Editing a nanobody against a plasmid stabilization system protein

The target is a plasmid stabilization system protein from Myxococcota.

Target sequence: MQLELTLRARAEAMEATAWYLEEGELELGLRFAKELKRTFERIVANPFAWTELGSGVRRALVRGFPYAVLYAVEAERIEVFAIMHQRRHPDQWKR

Starting nanobody, numbered sequentially: DVQLVESGGGLVQPGGSLRLSCAASESLSSIKVVAWYRQGPGEQRELVAVISSQGIPLYADSVKGRFTISRDNAKNMVYLLMSNLRPEDTAVYYCNRLGRGPWGQGTQVTVSS

The two are predicted to dock like this:
């Protein structure tokens, strides 16, 4: 089963990574990028492991960071449509 | 909140070019991503291009190869150069921080003979 990111999700990943690289230490930014990639790998390995939030939306937490990967499982693919900071507006990904 | 103000829209013929501008009210260096959206008649607003603080661009498939996003931190400006314009590019164009902060009035681009 293949995993793809929407343009918005790619932009959000880029934004979060840039934030940690520029406002945090270099090691922290590299660790965020690595842990985000591992989160995608966990989703691919078991797409139904995380609780469904409704309307087919699932949320996987990025280990060690206050971010979540929002995704849906389609017939033969996984679509990641948001990478969201958990302490911001919960429906921000719809805007 | 940083205010982003769009300009540079107009009427162009198919195949023409136009450059949109996005002026930031504060330093762009503190803004990690600026995005261009567009909204056609009766359509939902859609993301078309994004640029990071490091100058890395992303594009929607519908505009890839035709649109170029850039930023000039010294001038606090983000630009969208639109080339080989098509009638389906007709829309109000907005720049924004991925839906964070207020939306501007946008700038109208009309592609028509």
């Amino acid at each position: 089963m293949q995993l793809e990111l929407t343009l918005r999700a790619r932009a959000e990943a880029m934004e979060a990574t840039a934030w940690y690289l520029e406002e945090g230490e270099l090691e922290l930014g590299l660790r965020f990028a690595k842990e985000l990639k591992r989160t995608f790998e966990r989703i691919v390995a078991n797409p139904f492991a995380w609780t469904e939030l409704g309307s087919g939306v699932r949320r996987a937490l990025v280990r060690g960071f206050p971010y979540a990967v929002l995704y849906a499982v389609e017939a033969e693919r996984i679509e990641v449509f948001a990478i969201m900071h958990q302490r911001r507006h919960p429906d921000q990904w719809k805007r | 909140d940083v205010q982003l103000v769009e300009s540079g829209g107009g009427l162009v013929q198919p195949g023409g070019s136009l450059r949109l501008s996005c002026a930031a009210s504060e330093s762009l260096s503190s803004i990690k991503v600026v995005a261009w959206y567009r909204q056609g008649p009766g359509e939902q607003r859609e993301l078309v291009a994004v640029i990071s603080s490091q100058g890395i661009p992303l594009y929607a498939d519908s505009v890839k190869g035709r649109f170029t996003i850039s930023r000039d931190n010294a001038k606090n400006m983000v630009y969208l150069l639109m080339s080989n314009l098509r009638p389906e590019d007709t829309a109000v164009y907005y720049c924004n921080r991925l839906g964070r902060g207020p939306w501007g009035q946008g700038t109208q681009v009309t592609v028509s003979s």

All structures and changes in binding here are computed predictions, not laboratory measurements.

In the binder's CDR3, Leu98 rests against target Ala11 and Glu12 and makes a backbone hydrogen bond to Arg8. What does L98Y do?

Prediction: The candidate ranks far lower than the starting design, which remains the baseline. No reliable binding pose emerges, perhaps because tyrosine is too bulky to fit against the target helix.

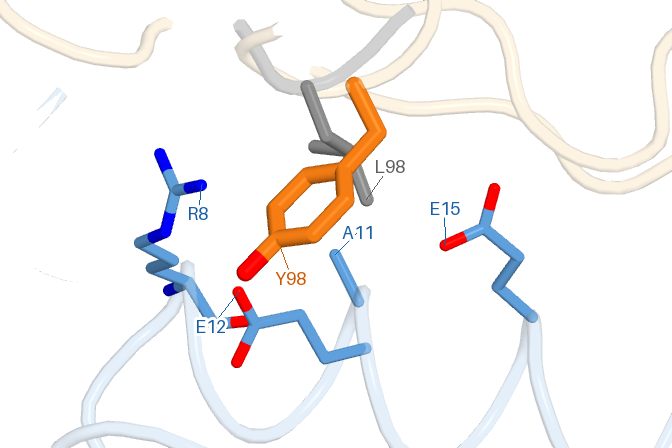
L98Y overlaid on the earlier pose, with the old side chain gray, the new one orange, and target Arg8, Ala11, Glu12 and Glu15 blue. Dashes in these pictures mark polar contacts in a single prediction; the text goes by what most predictions agree on, which may be fewer bonds.

Gly101, also in CDR3, has no lasting contact with the target. How does G101D fare?

Prediction: It ranks far lower, and the binder cannot be placed with confidence. Contacts offer no explanation, though the loop may need glycine's flexibility.

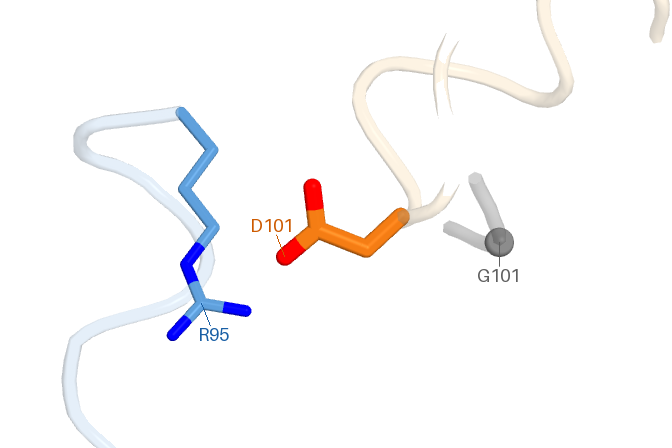
G101D overlaid on the earlier pose, with target Arg95.

Leu58 in CDR2 touches target Leu7, Arg10, Ala11 and Met14. What happens with L58E?

Prediction: This candidate ranks higher and becomes the baseline. Glu58 still touches Met14 and forms a salt bridge with Arg10, which also gains a backbone hydrogen bond from binder Tyr59. Pairing opposite charges probably outweighs the lost hydrophobic contact.

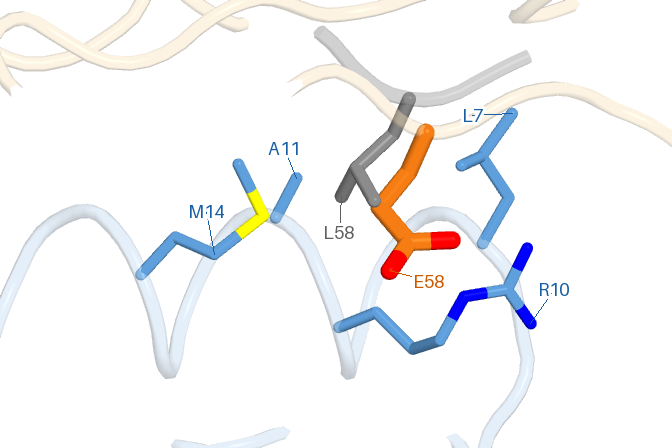
L58E with target Leu7, Arg10, Ala11 and Met14.

Lys32 in CDR1 lies along target Glu15, Ala18 and Trp19 and forms salt bridges with Glu22 and Glu23, while binder Leu98 meets Ala11 and Glu12. What follows from K32R with L98Q?

Prediction: The pair ranks far lower. Arg32 pairs with Glu15 and Glu22 but misses Glu23, and Gln98 trades its Glu12 contact for a hydrogen bond to Glu15. Binder Ser52 and Ile56 also leave target Met14. Either edit could be responsible.

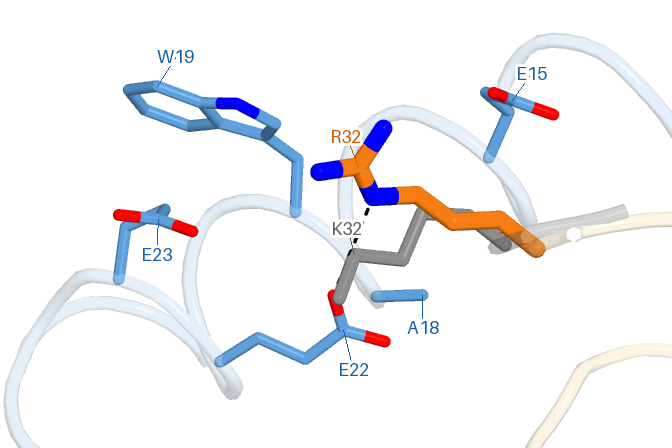
K32R with target Glu15, Ala18, Trp19, Glu22 and Glu23.

Gly99 in CDR3 makes no consistent target contact. Where does G99F land?

Prediction: Lower than the baseline. Phe99 leans on target Arg8, but binder Leu47 loses that residue, and binder Arg100 loses its salt bridge to Glu15. The ring may displace more than it adds.

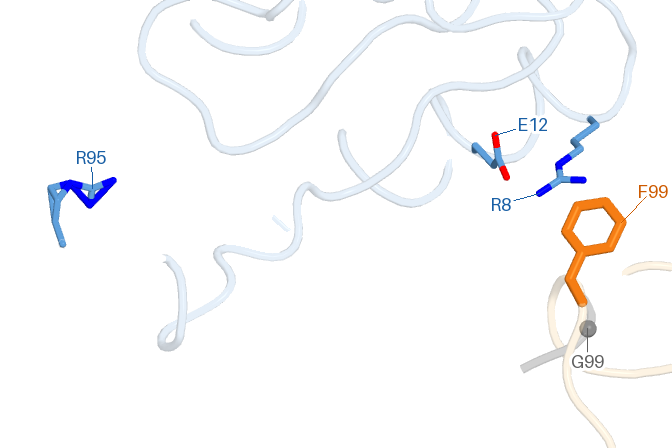
G99F with target Arg8, Glu12 and Arg95.

In CDR2, Val50 touches target Ala11 and Met14, and Ser53 hydrogen-bonds to Glu22. How do V50T and S53I fare together?

Prediction: They rank far lower. Thr50 keeps only Ala11, and Ile53 merely grazes target Ala18. Glu22 loses its hydrogen bonds from binder positions 53 and 54. Both a more polar side chain beside Met14 and the missing serine hydroxyl could contribute.

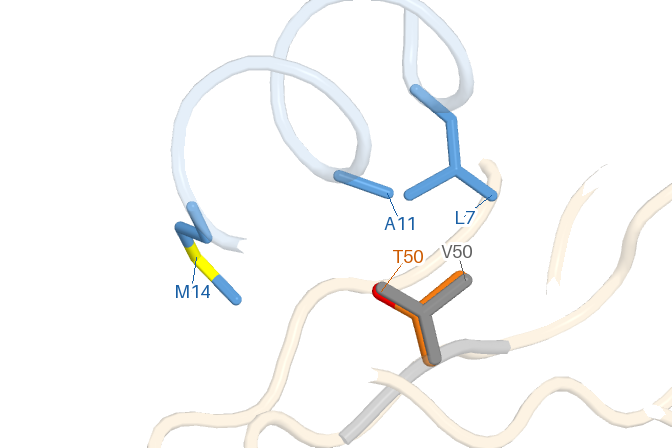
V50T with target Leu7, Ala11 and Met14.

Binder Lys32 pairs with both Glu22 and Glu23 of the target. What does K32R do alone?

Prediction: The candidate ranks lower. Arg32 keeps the Glu22 salt bridge but loses Glu23, and binder Gln54 lets go of Glu22. Since the charge is unchanged, lysine's slimmer tip seems to matter.

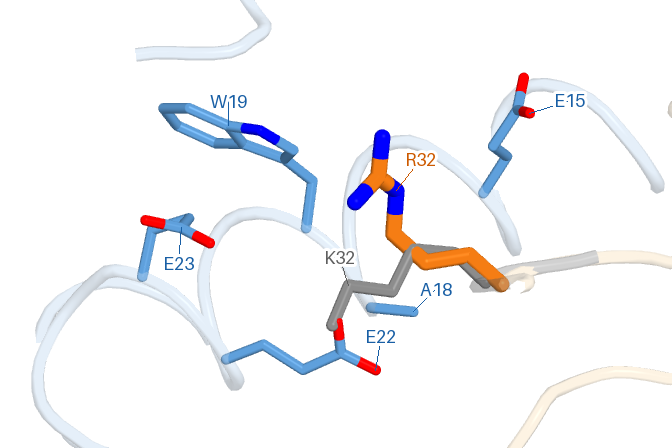
K32R with target Glu15, Ala18, Trp19, Glu22 and Glu23.

Binder Gly99 still has no regular partner on the target. What about G99E?

Prediction: It ranks higher and is carried forward alongside L58E. Glu99 finds no stable partner either. Binder Lys32 and Gln54 gain contact with target Glu23 and Leu21 respectively, while binder Arg100 loses its Glu15 salt bridge. These shifts do not clearly explain the result.

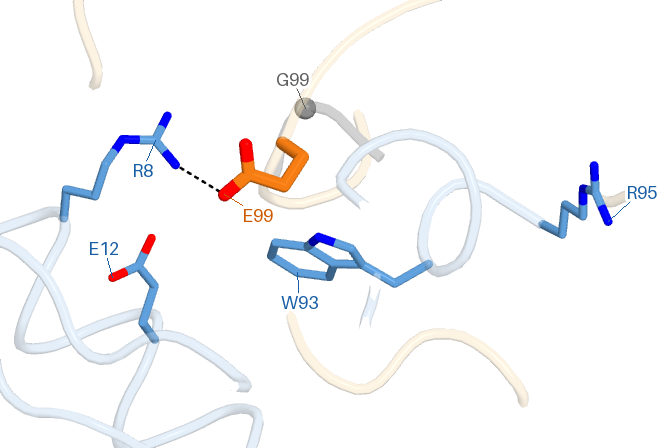
G99E with target Arg8, Glu12, Trp93 and Arg95.

Val33 in CDR1 sits against target Met14 and Glu15, and binder Glu58 touches Met14 and pairs with Arg10. What comes of V33S with E58D?

Prediction: This combination ranks far lower. Asp58 keeps the salt bridge and trades Met14 for target Leu7. Ser33 only brushes Glu15, and neighbouring Lys32 loses its Trp19 contact and Glu22 salt bridge. A loosened CDR1 is plausible, though this candidate cannot separate the edits.

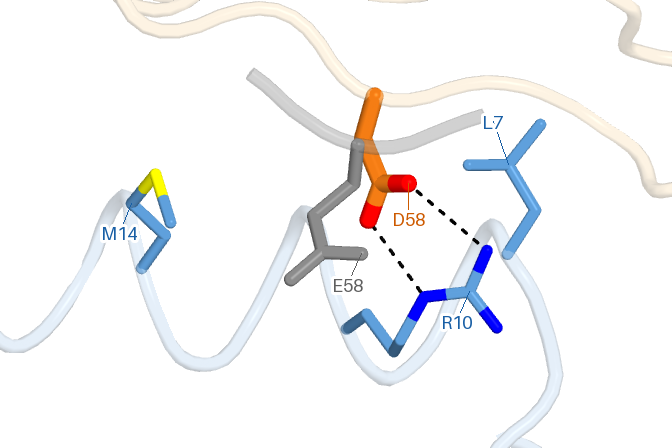
E58D with target Leu7, Arg10 and Met14.

In CDR2, Ser53 hydrogen-bonds to target Glu22, and Tyr59 makes a backbone hydrogen bond to Arg10. How does S53T with Y59R compare?

Prediction: It ranks far lower, although both bonds survive. Binder Lys32 loses target Glu23, and binder Ser52 loses Met14. Threonine's extra methyl might shift the loop, or the new positive charge might be unwelcome near Arg10.

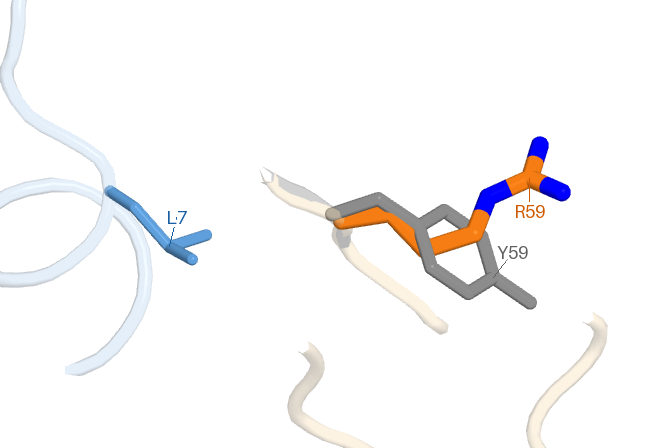
Y59R with target Leu7.

Binder Leu98 now touches target Ala11, Glu12 and Glu15, with a backbone hydrogen bond to Arg8, while Glu99 has no settled contact. What do L98M and E99Q do?

Prediction: Together they rank lower. Gln99 gains a hydrogen bond to Glu12, but Met98 retains only Ala11. The cost may lie in losing leucine's branched shape, glutamate's charge, or both.

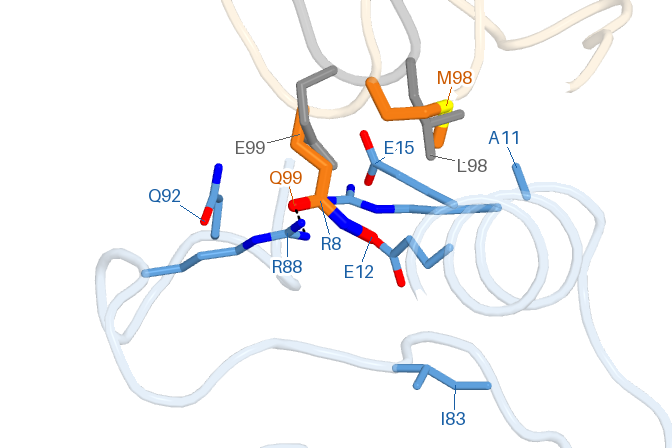
L98M and E99Q with target residues including Arg8, Ala11, Glu12 and Glu15.

Binder Lys32 forms salt bridges with target Glu22 and Glu23, and Ser53 hydrogen-bonds to Glu22. What if K32R is combined with S53T?

Prediction: The result ranks far lower. Arg32 pairs only with Glu22, and neither Thr53 nor binder Gln54 bonds to it. The fall is larger than for K32R alone on an earlier baseline, suggesting that threonine adds to the harm.

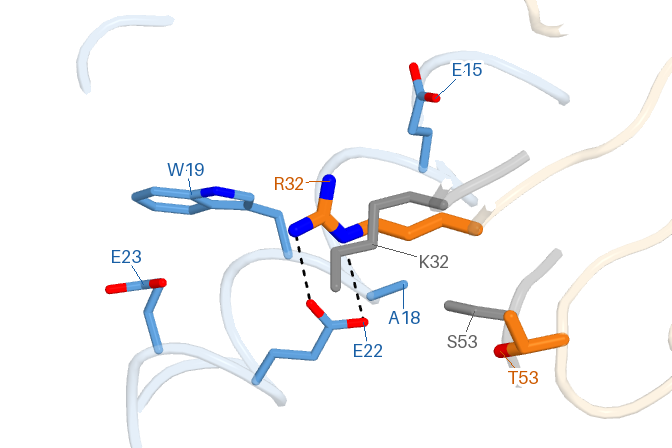
K32R and S53T with target Glu15, Ala18, Trp19, Glu22 and Glu23.

Binder Glu58 pairs with target Arg10 and touches Met14, whereas Glu99 lacks a fixed partner. How do E58Q and E99D fare?

Prediction: They rank lower. Gln58 holds Arg10 by a hydrogen bond in place of the salt bridge. Asp99 forms salt bridges with target Arg8 and Arg88 but sits near Glu12, and binder Arg100 comes close to Arg88. Those like charges and the neutral residue at 58 may outweigh the new pairings.

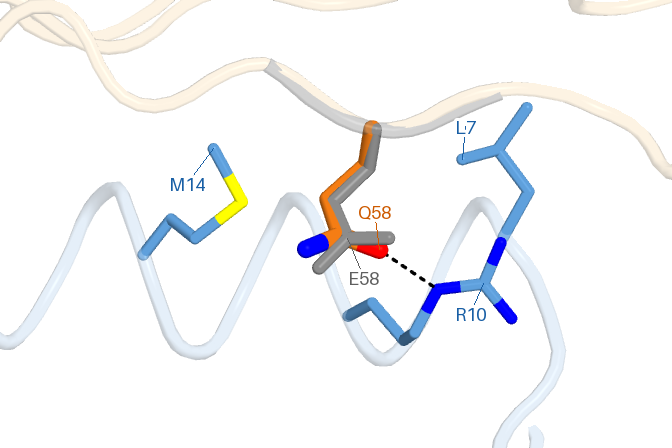
E58Q with target Leu7, Arg10 and Met14.

Target Arg10 receives a salt bridge from binder Glu58 and a backbone hydrogen bond from Tyr59. What happens with E58D and Y59F?

Prediction: The candidate ranks higher, and both edits enter the baseline. Both links to Arg10 persist, and Asp58 touches target Leu7 instead of Met14. The shorter acid may fit more neatly, but neither edit can be credited alone. The result does make V33S the likelier cause of the earlier fall with E58D.

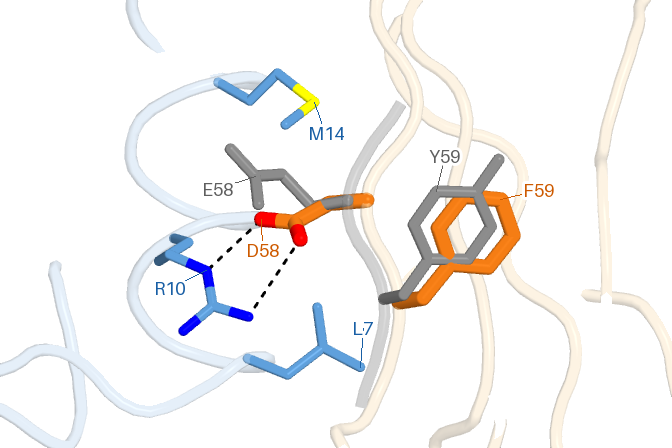
E58D and Y59F with target Leu7, Arg10 and Met14.

Binder Leu98 still spans target Ala11, Glu12 and Glu15, with its backbone bond to Arg8. Where does L98A rank?

Prediction: Far lower. Ala98 scarcely reaches Ala11 and Glu15, and the binder's framework Tyr37 loses a hydrogen bond to Arg8. Alanine probably leaves a gap where leucine fits closely.

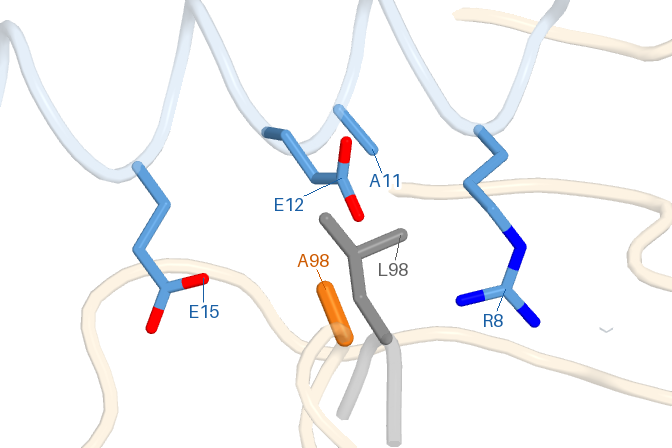
L98A with target Arg8, Ala11, Glu12 and Glu15.

Binder Val33 nestles against target Met14 and Glu15. What is the effect of V33N?

Prediction: This edit ranks far lower. Asn33 keeps Glu15 and hydrogen-bonds to the backbone of target Ala11, but gives up Met14, while binder Lys32 loses Trp19 and Glu23. As in the candidate containing V33S, a polar residue here appears to unsettle its neighbour.

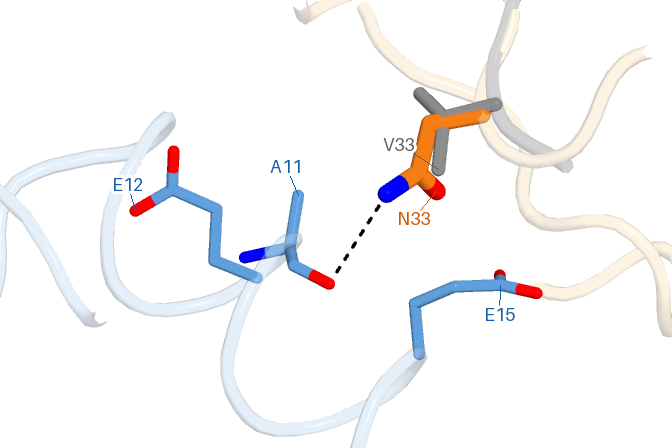
V33N with target Ala11, Glu12 and Glu15, the old binder overlaid on the new pose.

Ser52 in CDR2 touches target Met14. How does S52Y compare?

Prediction: It ranks far lower. Tyr52 reaches target Ala11 as well as Met14, but binder Val33 loses Met14 and Lys32 loses Glu23. The large ring likely nudges CDR1 out of position.

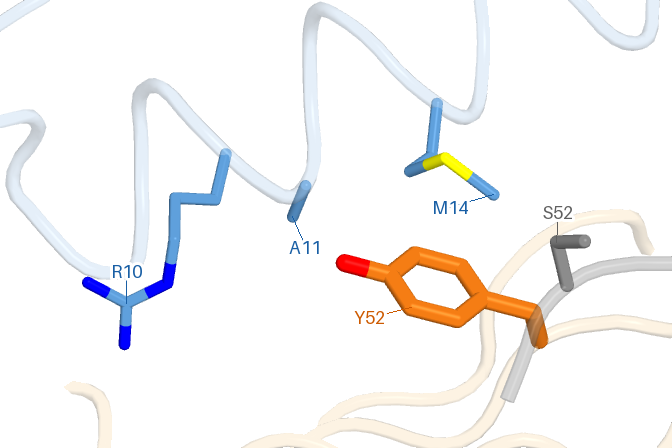
S52Y with target Arg10, Ala11 and Met14.

The best design carries L58D, Y59F and G99E relative to the start. It ranks far higher than the starting nanobody, and its interface is predicted with confidence.

Final sequence: DVQLVESGGGLVQPGGSLRLSCAASESLSSIKVVAWYRQGPGEQRELVAVISSQGIPDFADSVKGRFTISRDNAKNMVYLLMSNLRPEDTAVYYCNRLERGPWGQGTQVTVSS

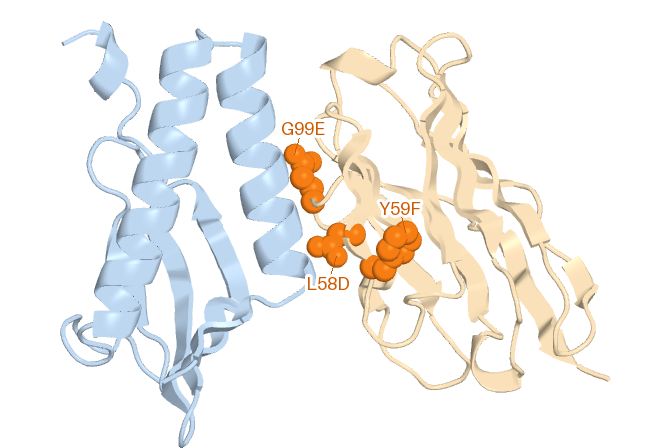
The final complex, with the target pale blue, the binder pale orange, and side chains that differ from the start as orange spheres.

The predictions favor a binder that covers the target's helical face from Leu7 to Glu23, with hydrophobic contact in the middle and complementary charges at the ends. At one end, target Arg10 is best matched by an acid at binder position 58, with Asp58 beside Phe59 the highest-ranked arrangement, while framework Tyr37 and Leu47 meet Arg8. At the other, binder Lys32 pairs with Glu22 and Glu23, supported by hydrogen bonds from Ser53 and Gln54 to Glu22. Between them, target Ala11 and Met14 suit the binder's aliphatic Val33, Val50, Ile56 and Leu98, along with a small Ser52. Glutamate is favored at binder position 99, though no direct contact explains why.

In the binder, the predictions argue against arginine at 32, a polar residue at 33, aromatic rings at 52, 98 or 99, alanine at 98 and aspartate at 101. Replacing Ser53 or neutralizing position 58 also looks unfavorable, though that evidence comes only from paired edits. Above all, they favor keeping Lys32 on both target glutamates over gaining a new contact elsewhere.